# An antibody Fv against 40S ribosomal protein S15a

The target, eukaryotic 40S ribosomal protein S15a: MVKVNILAECLKDLVNAEKMGKKQVLLRPVSKVVLKFLRIMQKNGYIGEFEVIDDHRSKKVVVELIGRINKCGVISPRYDVPLADFEKWTNNILPSRQFGNVVLTTTYGILTHEECRKRHTGGKILGFFY

The starting antibody Fv: VH: QVQLQESGPGLVAPSQSLSITCTVSGFSLTRNAVNWVRQPPGKGLEWLGMIGSDGDTYYNSALKSRLSISKDNSKSQVFLKMNSLHTDDTARYYCARAIIGIFDYWGQGTTLTVSS VL: DIVLTQSPASLSASVGETVTITCRASGNVLFLLAWYQQKQGKSPQLLVYYVSNLADGVPSRFSGSGSGTQYSLKINSLQPEDFGSYYCQHGYTVPLTFGGGTKLEIK

Co-folded model of the target and the binder:
Amino acid sequence: MVKVNILAECLKDLVNAEKMGKKQVLLRPVSKVVLKFLRIMQKNGYIGEFEVIDDHRSKKVVVELIGRINKCGVISPRYDVPLADFEKWTNNILPSRQFGNVVLTTTYGILTHEECRKRHTGGKILGFFY
Amino acid sequence: QVQLQESGPGLVAPSQSLSITCTVSGFSLTRNAVNWVRQPPGKGLEWLGMIGSDGDTYYNSALKSRLSISKDNSKSQVFLKMNSLHTDDTARYYCARAIIGIFDYWGQGTTLTVSS
Amino acid sequence: DIVLTQSPASLSASVGETVTITCRASGNVLFLLAWYQQKQGKSPQLLVYYVSNLADGVPSRFSGSGSGTQYSLKINSLQPEDFGSYYCQHGYTVPLTFGGGTKLEIK
Repeated sequence: MVKVNILAECLKDLVNAEKMGKKQVLLRPVSKVVLKFLRIMQKNGYIGEFEVIDDHRSKKVVVELIGRINKCGVISPRYDVPLADFEKWTNNILPSRQFGNVVLTTTYGILTHEECRKRHTGGKILGFFY
Repeated sequence: QVQLQESGPGLVAPSQSLSITCTVSGFSLTRNAVNWVRQPPGKGLEWLGMIGSDGDTYYNSALKSRLSISKDNSKSQVFLKMNSLHTDDTARYYCARAIIGIFDYWGQGTTLTVSS
Repeated sequence: DIVLTQSPASLSASVGETVTITCRASGNVLFLLAWYQQKQGKSPQLLVYYVSNLADGVPSRFSGSGSGTQYSLKINSLQPEDFGSYYCQHGYTVPLTFGGGTKLEIK
């Protein structure tokens, strides 16, 4: 298998299935980071329920699609982004100041940029969805 | 002032290994990433990999099986190691400081020639 | 991998002319696009970062523009010290890649 960023491939499959009008998508393999990213997307109303299926080899996830995803993706490497730089990143990645989410890894876990502002923390950029 | 300087062996035989050291000053490796880029004679630039402030590494997938990047924060040094050298690896090798996806300071580069 | 295609590969121009170098990405690179100048025998130097921001000390005759997959570097009123090679580079996804370069020669 060609070396692959698991999260990037999962997010690519997710947005492609949404564009095709599918109601569900199977993601495999998945990692802990993928599951946390999906949880944040779910919390923000971009996907429905998802179910983890573990078949002794690798985890799979079936995700309910609700037609709310316009774009999602991974930024790699995971650049360090201090809190002071959030506006620059959000202005350049997101379609507007009030629409979409930048996702970061932090000492508090994986958070959106708005959650990072509330906790007064920077982090490493992971990706985005809108 | 930010400076980076590469030092390496200059000439290496095929199938041997390369070790290049990047010594930095004017900034901390605990707060900044360093990238490795090479340029074959008369050709363009090729990104090799990066080591982040926290030690995370990222590699060009075409070379990943042969590359290793590490650092010593206290000595302000970053190390590039490459195994199983071919004549195609002949190039000038640079280290560069990265700020969020861009390379704002570059070393002078060190030339590696892979020849029998 | 995102491939950056620069054009032209080489360019000859007179002092005082305005030239434009283009960089086409095979996928969206978001704002993470930079331009570098490399004079013969020297290391690359950052000219433009995040599409349109000039690096410190870069003359205002340089400008960058673009979005999505299409980007350009413009040099107004070309000077003798501007000849050399120019590279675009994206920082969006691993591997980070450079364009093939544009060699600018002065007539």

Residues are numbered sequentially along each chain, not by an antibody scheme, and the antibody's are marked heavy or light. All structures and binding effects here were predicted by computation; none was measured.

The site centred on a target loop running from Ile75 to Pro82. Heavy CDR-H2 covered target Pro77 and made polar contacts with Arg78, Asp80 and, on a nearby strand, Lys124. Light CDR-L3 hydrogen-bonded to target Ser76 and Tyr79, while CDR-L1 and CDR-H3 met the helix carrying Trp89. Each variant was made from and compared with the best design so far, called the template.

## CDR-H2 and the light framework

Following heavy Y58L, the complex was predicted to be less stable. Heavy Tyr58 had rested on target Pro77 and hydrogen-bonded to the Arg78 backbone. Leucine kept the packing but had no hydroxyl for the bond, which may have mattered in this template.

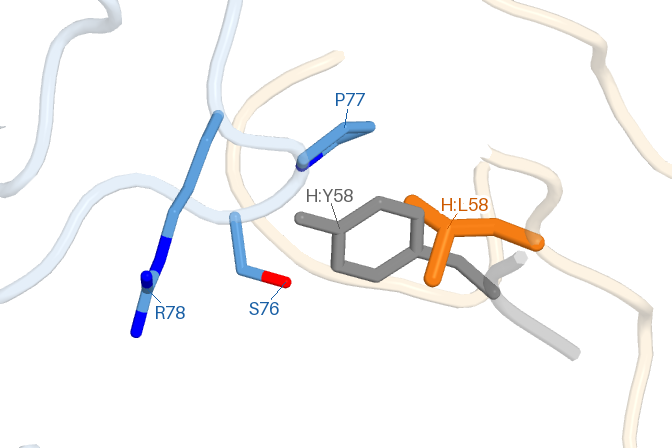
Heavy Y58L beside target Ser76, Pro77 and Arg78, with the old side chain gray, the new one orange and the target's residues blue. Dashes in these pictures mark polar contacts in a single prediction; only those that persist from model to model count as bonds in the text.

The light Y49R variant probably bound far less strongly. Light Tyr49, a framework residue, had no steady target contact, and the variant could not be placed with confidence. A positive charge near target Lys88 may have been unwelcome, but the contacts did not establish a cause.

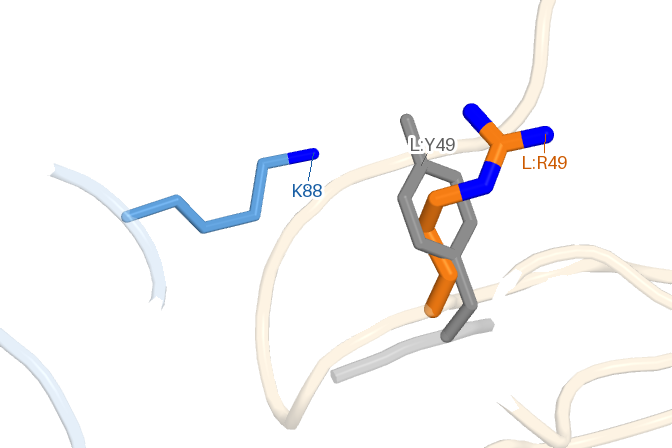
Light Y49R with target Lys88.

## Around the target loop

Under heavy S53T + I100W and light Y50S + V94L, predicted affinity held about steady, so the template stayed. Heavy Trp100 kept isoleucine's contacts with target Tyr79 and Trp89, reached Asp85 and Lys88, and hydrogen-bonded to the Asp80 backbone. Heavy Thr53 still bonded to target Asp80, and light Leu94 added a hydrogen bond to target Ser76. However, light Ser50 gave up tyrosine's contact with target Lys88, and heavy Tyr58 lost its backbone bond. Gains and losses may have cancelled.

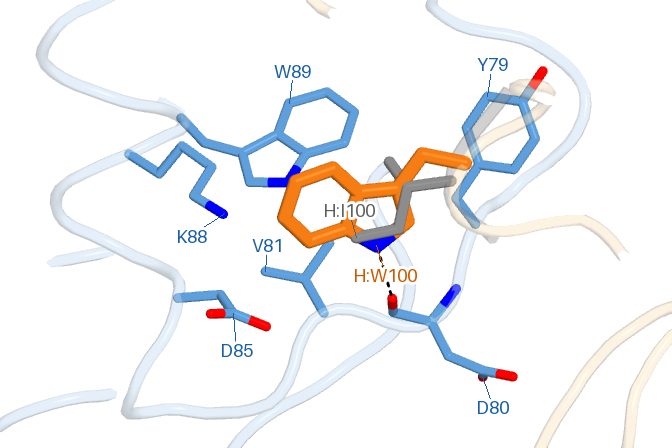
Heavy I100W among target Tyr79, Asp80, Val81, Asp85, Lys88 and Trp89.

Following heavy N32Y + D56S + Y58N and light V94I, the modelled complex was far less stable, with no reliable binding geometry. The set removed the charge that paired heavy Asp56 with target Lys124 and altered heavy Tyr58 and light Val94, both of which lay against target Pro77. Heavy Asn32 had made no steady contact. No single substitution could be blamed.

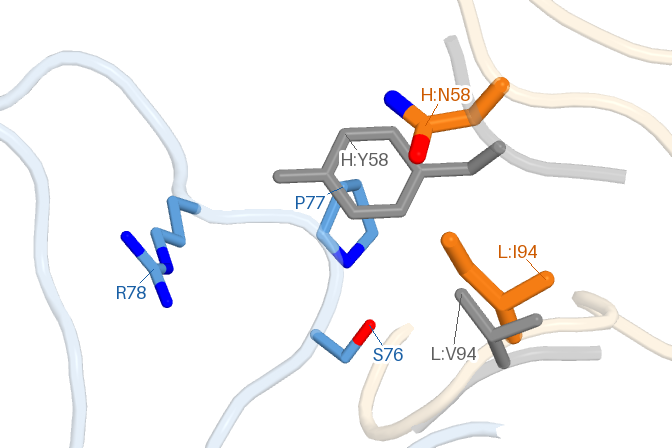
Light V94I and heavy Y58N near target Ser76, Pro77 and Arg78.

## The light chain and the target helix

The light F31H variant was predicted to bind more strongly and became the template. Light Phe31 in CDR-L1 had packed against target Trp89, Asn92 and Ile93. Histidine instead hydrogen-bonded to the Asn92 backbone, and light Tyr50 also came against Asn92. A ring able to form hydrogen bonds plausibly suited this partly polar stretch of helix.

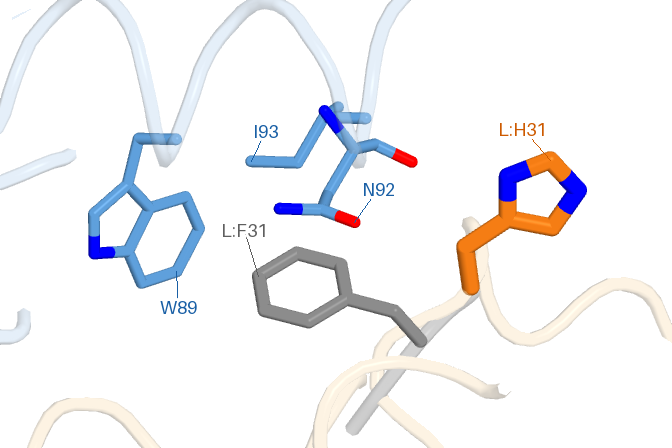
Light F31H with target Trp89, Asn92 and Ile93.

Under heavy D54N + Y58L and light Y49S + T93R, predicted affinity went down sharply, and no dependable complex emerged. Asparagine would have relieved the proximity of heavy Asp54 to the like-charged target Asp80, but at the cost of its salt bridge to Lys124. The heavy Tyr58 hydroxyl also went, as did the light Tyr49 ring, which now lay on target Lys88. Light Thr93 had bonded to target Ser76 through its backbone. The individual effects could not be separated.

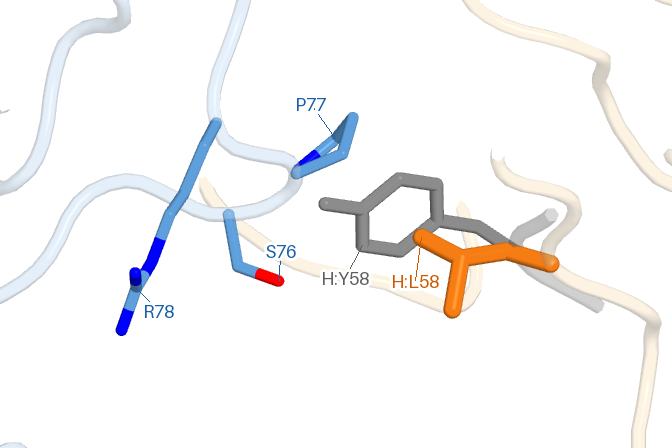
Heavy Y58L with target Ser76, Pro77 and Arg78.

Following light L32D, the complex was computed to be far less stable, and its arrangement became uncertain. Light Leu32 had packed on target Trp89. Aspartate probably fared badly because a carboxylate is costly to strip of water and gains little from an aromatic face.

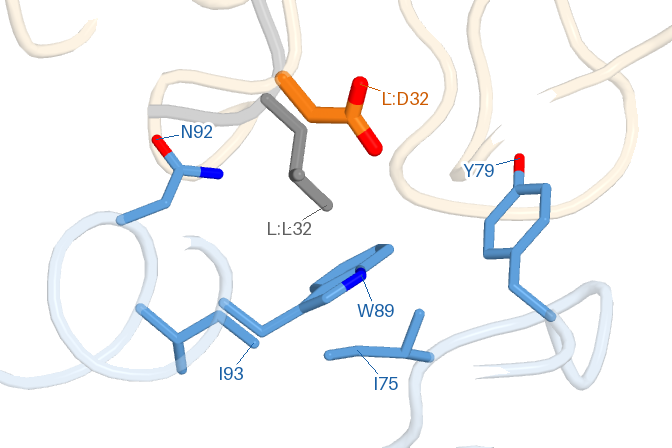
Light L32D amid target Ile75, Tyr79, Trp89, Asn92 and Ile93.

## The CDR3 loops and their neighbours

The light L96F variant probably bound much less strongly. Light Leu96 in CDR-L3 had only grazed target Ser76, Pro77 and Tyr79, so there might have seemed room to grow. Yet phenylalanine gave no trustworthy placement, perhaps because its rigid ring crowded the loop.

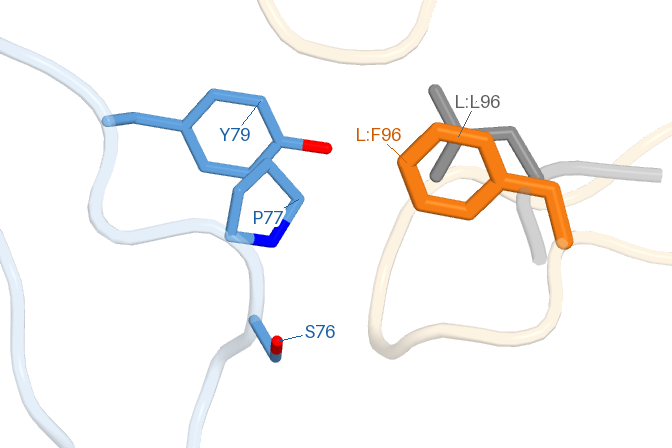
Light L96F near target Ser76, Pro77 and Tyr79.

Under heavy I100Q, predicted affinity went up greatly, and this variant became the template. Heavy Ile100 in CDR-H3 had offered only nonpolar contact to target Tyr79, Val81 and Trp89. Glutamine still packed on Tyr79 and Trp89 while hydrogen-bonding to Asp85, Trp89 and the Asp80 backbone. Its amide, both donor and acceptor, apparently satisfied polar groups that isoleucine could not. The gain came although light Leu30 left target Ile75 and light Thr93 lost its bond to target Ser76.

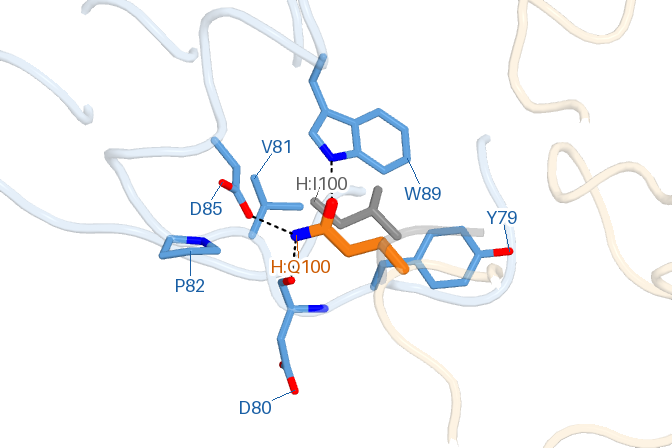
Heavy I100Q among target Tyr79, Asp80, Val81, Pro82, Asp85 and Trp89.

Following heavy S53G + D56E and light L32I + L96V, the predicted complex was far less stable. Glycine lost the hydrogen bond from heavy Ser53 to target Asp80, and light Val96 only brushed target Tyr79. Heavy Glu56 kept the salt bridge to target Lys124, light Ile32 stayed on target Trp89, and light Thr93 regained its backbone bond. The missing serine bond was a plausible contributor, but these modest changes did not clearly explain so large a drop.

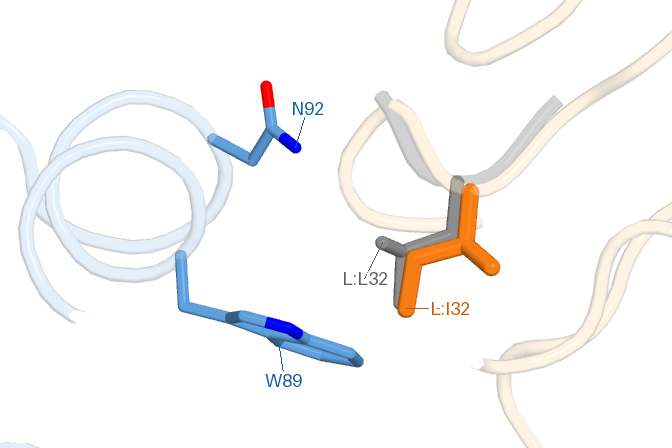
Light L32I with target Trp89 and Asn92.

The light V94Y variant was expected to bind far less strongly and could not be confidently positioned. Light Val94 had packed on target Ser76 and Pro77, with a backbone-to-backbone hydrogen bond to Ser76. Leucine had been accommodated here in an earlier combination, so tyrosine may simply have been too large for such a close approach.

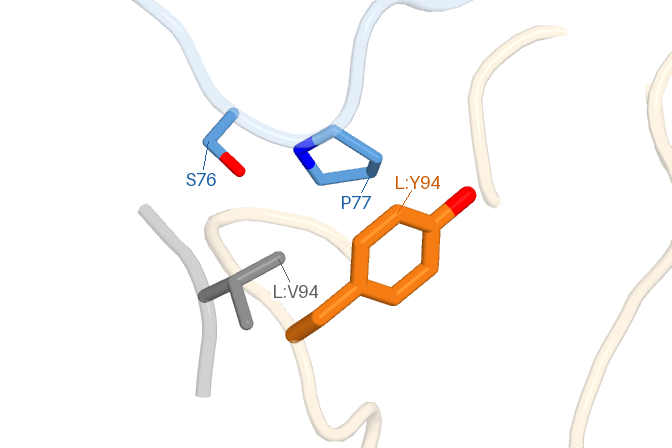
Light V94Y beside target Ser76 and Pro77.

Under heavy D54E + Y58L and light L30Y + L32A, computed affinity went down steeply, leaving no credible geometry. Alanine removed most of the light Leu32 side chain that met target Trp89, while tyrosine enlarged light Leu30, which lay on target Ile93 and Phe128. On the heavy chain, a salt-bridge partner of target Lys124 was lengthened and the Tyr58 hydroxyl removed. The result could not be assigned to any one of them.

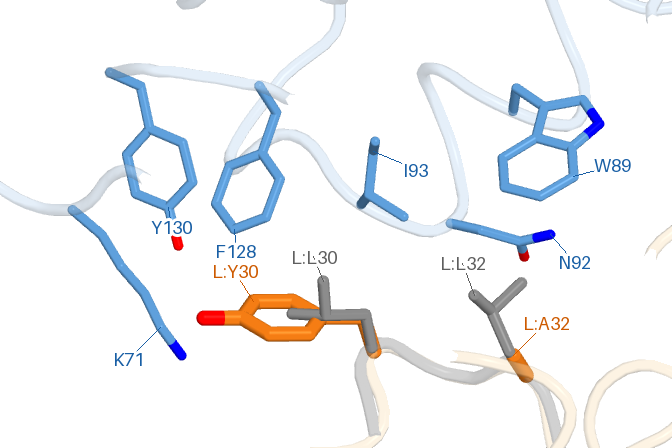
Light L30Y + L32A, overlaid on the template's pose, with target Lys71, Trp89, Asn92, Ile93, Phe128 and Tyr130.

Following heavy G101D, the modelled complex was much less stable and had no well-defined arrangement. Heavy Gly101 had made only glancing contact with target Tyr79. Aspartate may have forced bulk and charge into a tight space, or denied CDR-H3 a backbone shape that glycine allows.

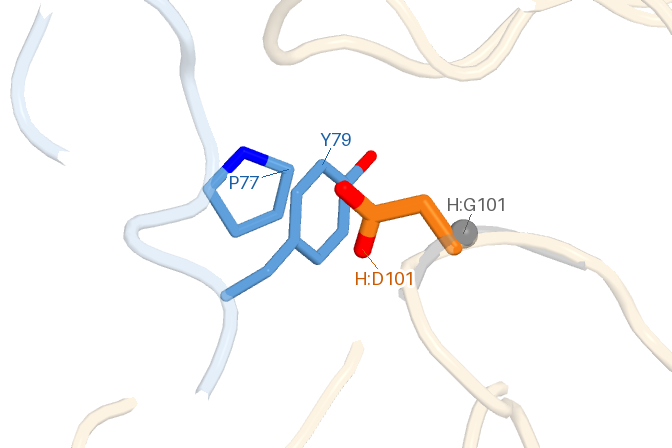
Heavy G101D, overlaid on the template's pose, with target Pro77 and Tyr79.

## CDR-L1 and the heavy-chain loops

The heavy A33S + A98I and light L30Y + H31F variant was predicted to bind more strongly and became the template. Neither heavy alanine had made steady contact; now heavy Ile98 packed on target Tyr79 and heavy Ser33 just reached target Asp80. Light Tyr30 kept leucine's contacts with target Ile93 and Phe128. The restored light Phe31 traded histidine's hydrogen bond for packing across target Lys88, Trp89, Asn92 and Ile93.

Heavy Gln100 also shifted, giving up target Tyr79 and the Asp80 backbone to pack on Val81 and bond to Lys88. Heavy Asp56 lost its salt bridge to target Lys124, while heavy Asp54 packed against that lysine. Broader packing may have driven the gain, but it belonged to the set and did not show phenylalanine to be better than histidine.

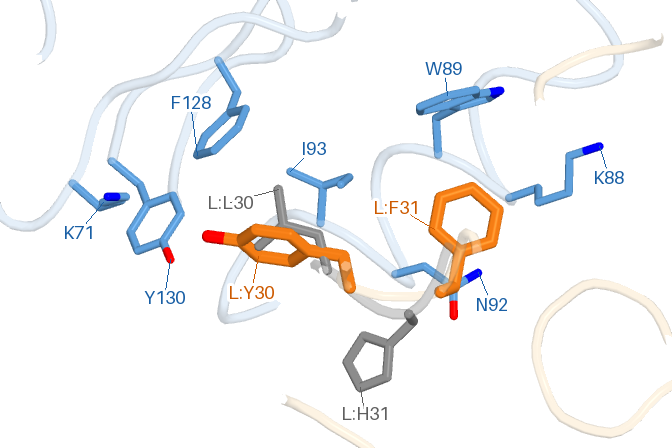
Light L30Y + H31F with target Lys71, Lys88, Trp89, Asn92, Ile93, Phe128 and Tyr130.

Under heavy S53R and light F31I + L32I + G91D, predicted affinity fell a long way, and the model settled on no reliable placement. Arginine replaced the small heavy Ser53 at target Asp80, and both light-chain residues on target Trp89 became beta-branched. Aspartate added charge at light Gly91, whose backbone had bonded to target Tyr79. Any of these could have disturbed the fit.

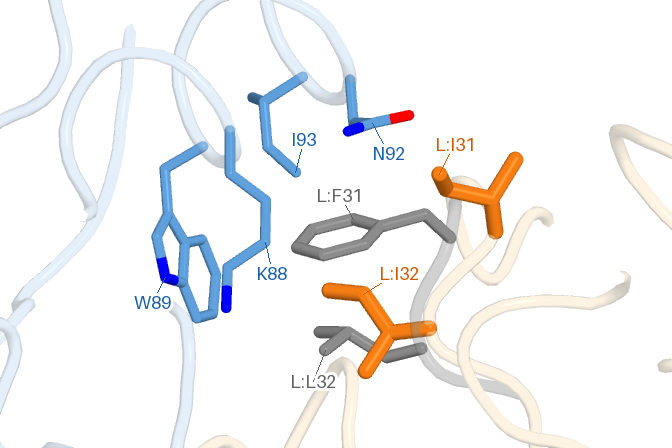
Light F31I + L32I, overlaid on the template's pose, with target Lys88, Trp89, Asn92 and Ile93.

Following heavy Y58L on this template, the predicted complex was about equally stable, and the substitution was not kept. Leucine again held target Pro77 and lost the bond to the Arg78 backbone. The same loss had carried a penalty in the starting design, so the bond's value seemed to depend on the rest of the interface.

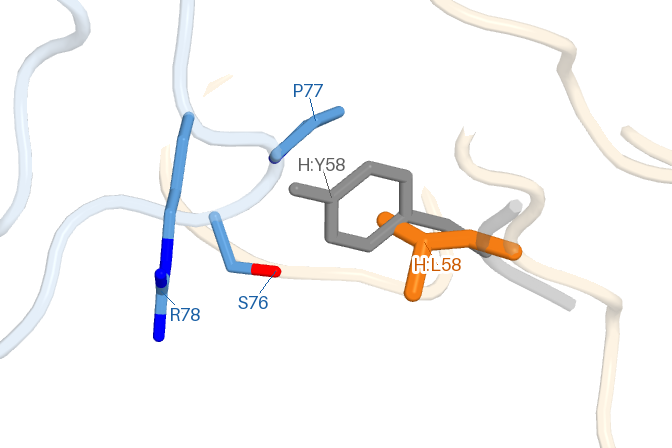
Heavy Y58L with target Ser76, Pro77 and Arg78.

## The whole interface

The best design carried heavy A33S + A98I + I100Q and light L30Y, with light Phe31 back as it began. It was predicted to bind far more strongly than the start, through a confidently modelled interface.

Its sequence: VH: QVQLQESGPGLVAPSQSLSITCTVSGFSLTRNSVNWVRQPPGKGLEWLGMIGSDGDTYYNSALKSRLSISKDNSKSQVFLKMNSLHTDDTARYYCARIIQGIFDYWGQGTTLTVSS VL: DIVLTQSPASLSASVGETVTITCRASGNVYFLLAWYQQKQGKSPQLLVYYVSNLADGVPSRFSGSGSGTQYSLKINSLQPEDFGSYYCQHGYTVPLTFGGGTKLEIK

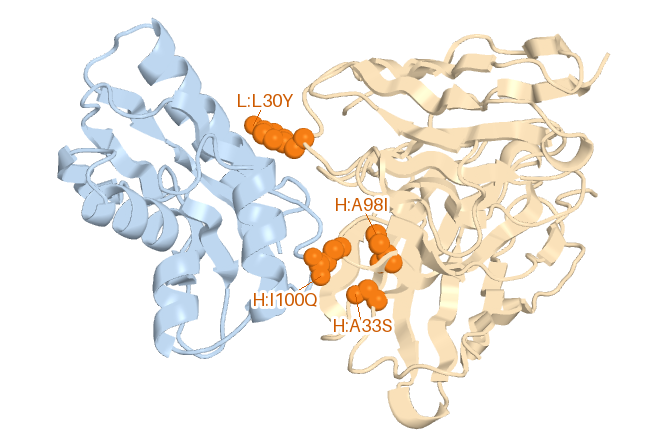
The final complex, with the target pale blue, the antibody pale orange and side chains that differ from the start as orange spheres.

The predictions favored, most clearly, glutamine at heavy 100, where an amide could pack on target Trp89 while hydrogen-bonding to it and to Asp85. Around the helix they favored leucine at light 32 and a ring, histidine or phenylalanine, at light 31. Light Tyr30 on target Ile93 and Phe128, and heavy Ile98 on target Tyr79, were supported only as part of a set.

Along the target loop, the favored designs kept the backbone hydrogen bonds of light Gly91, Tyr92 and Val94, with modest aliphatic side chains at light 94 and 96. Heavy Met50 and Tyr58 covered target Pro77, though the tyrosine's hydroxyl was not always needed. They also kept a small hydroxyl residue at heavy 53 for target Asp80 and an acid at heavy 54 for target Lys124.

The substitutions to avoid, by these predictions, were aromatic rings at light 94 or 96, aspartate at light 32 or heavy 101, and arginine at light 49. A position that made little contact with this target was not necessarily free to take more bulk or charge.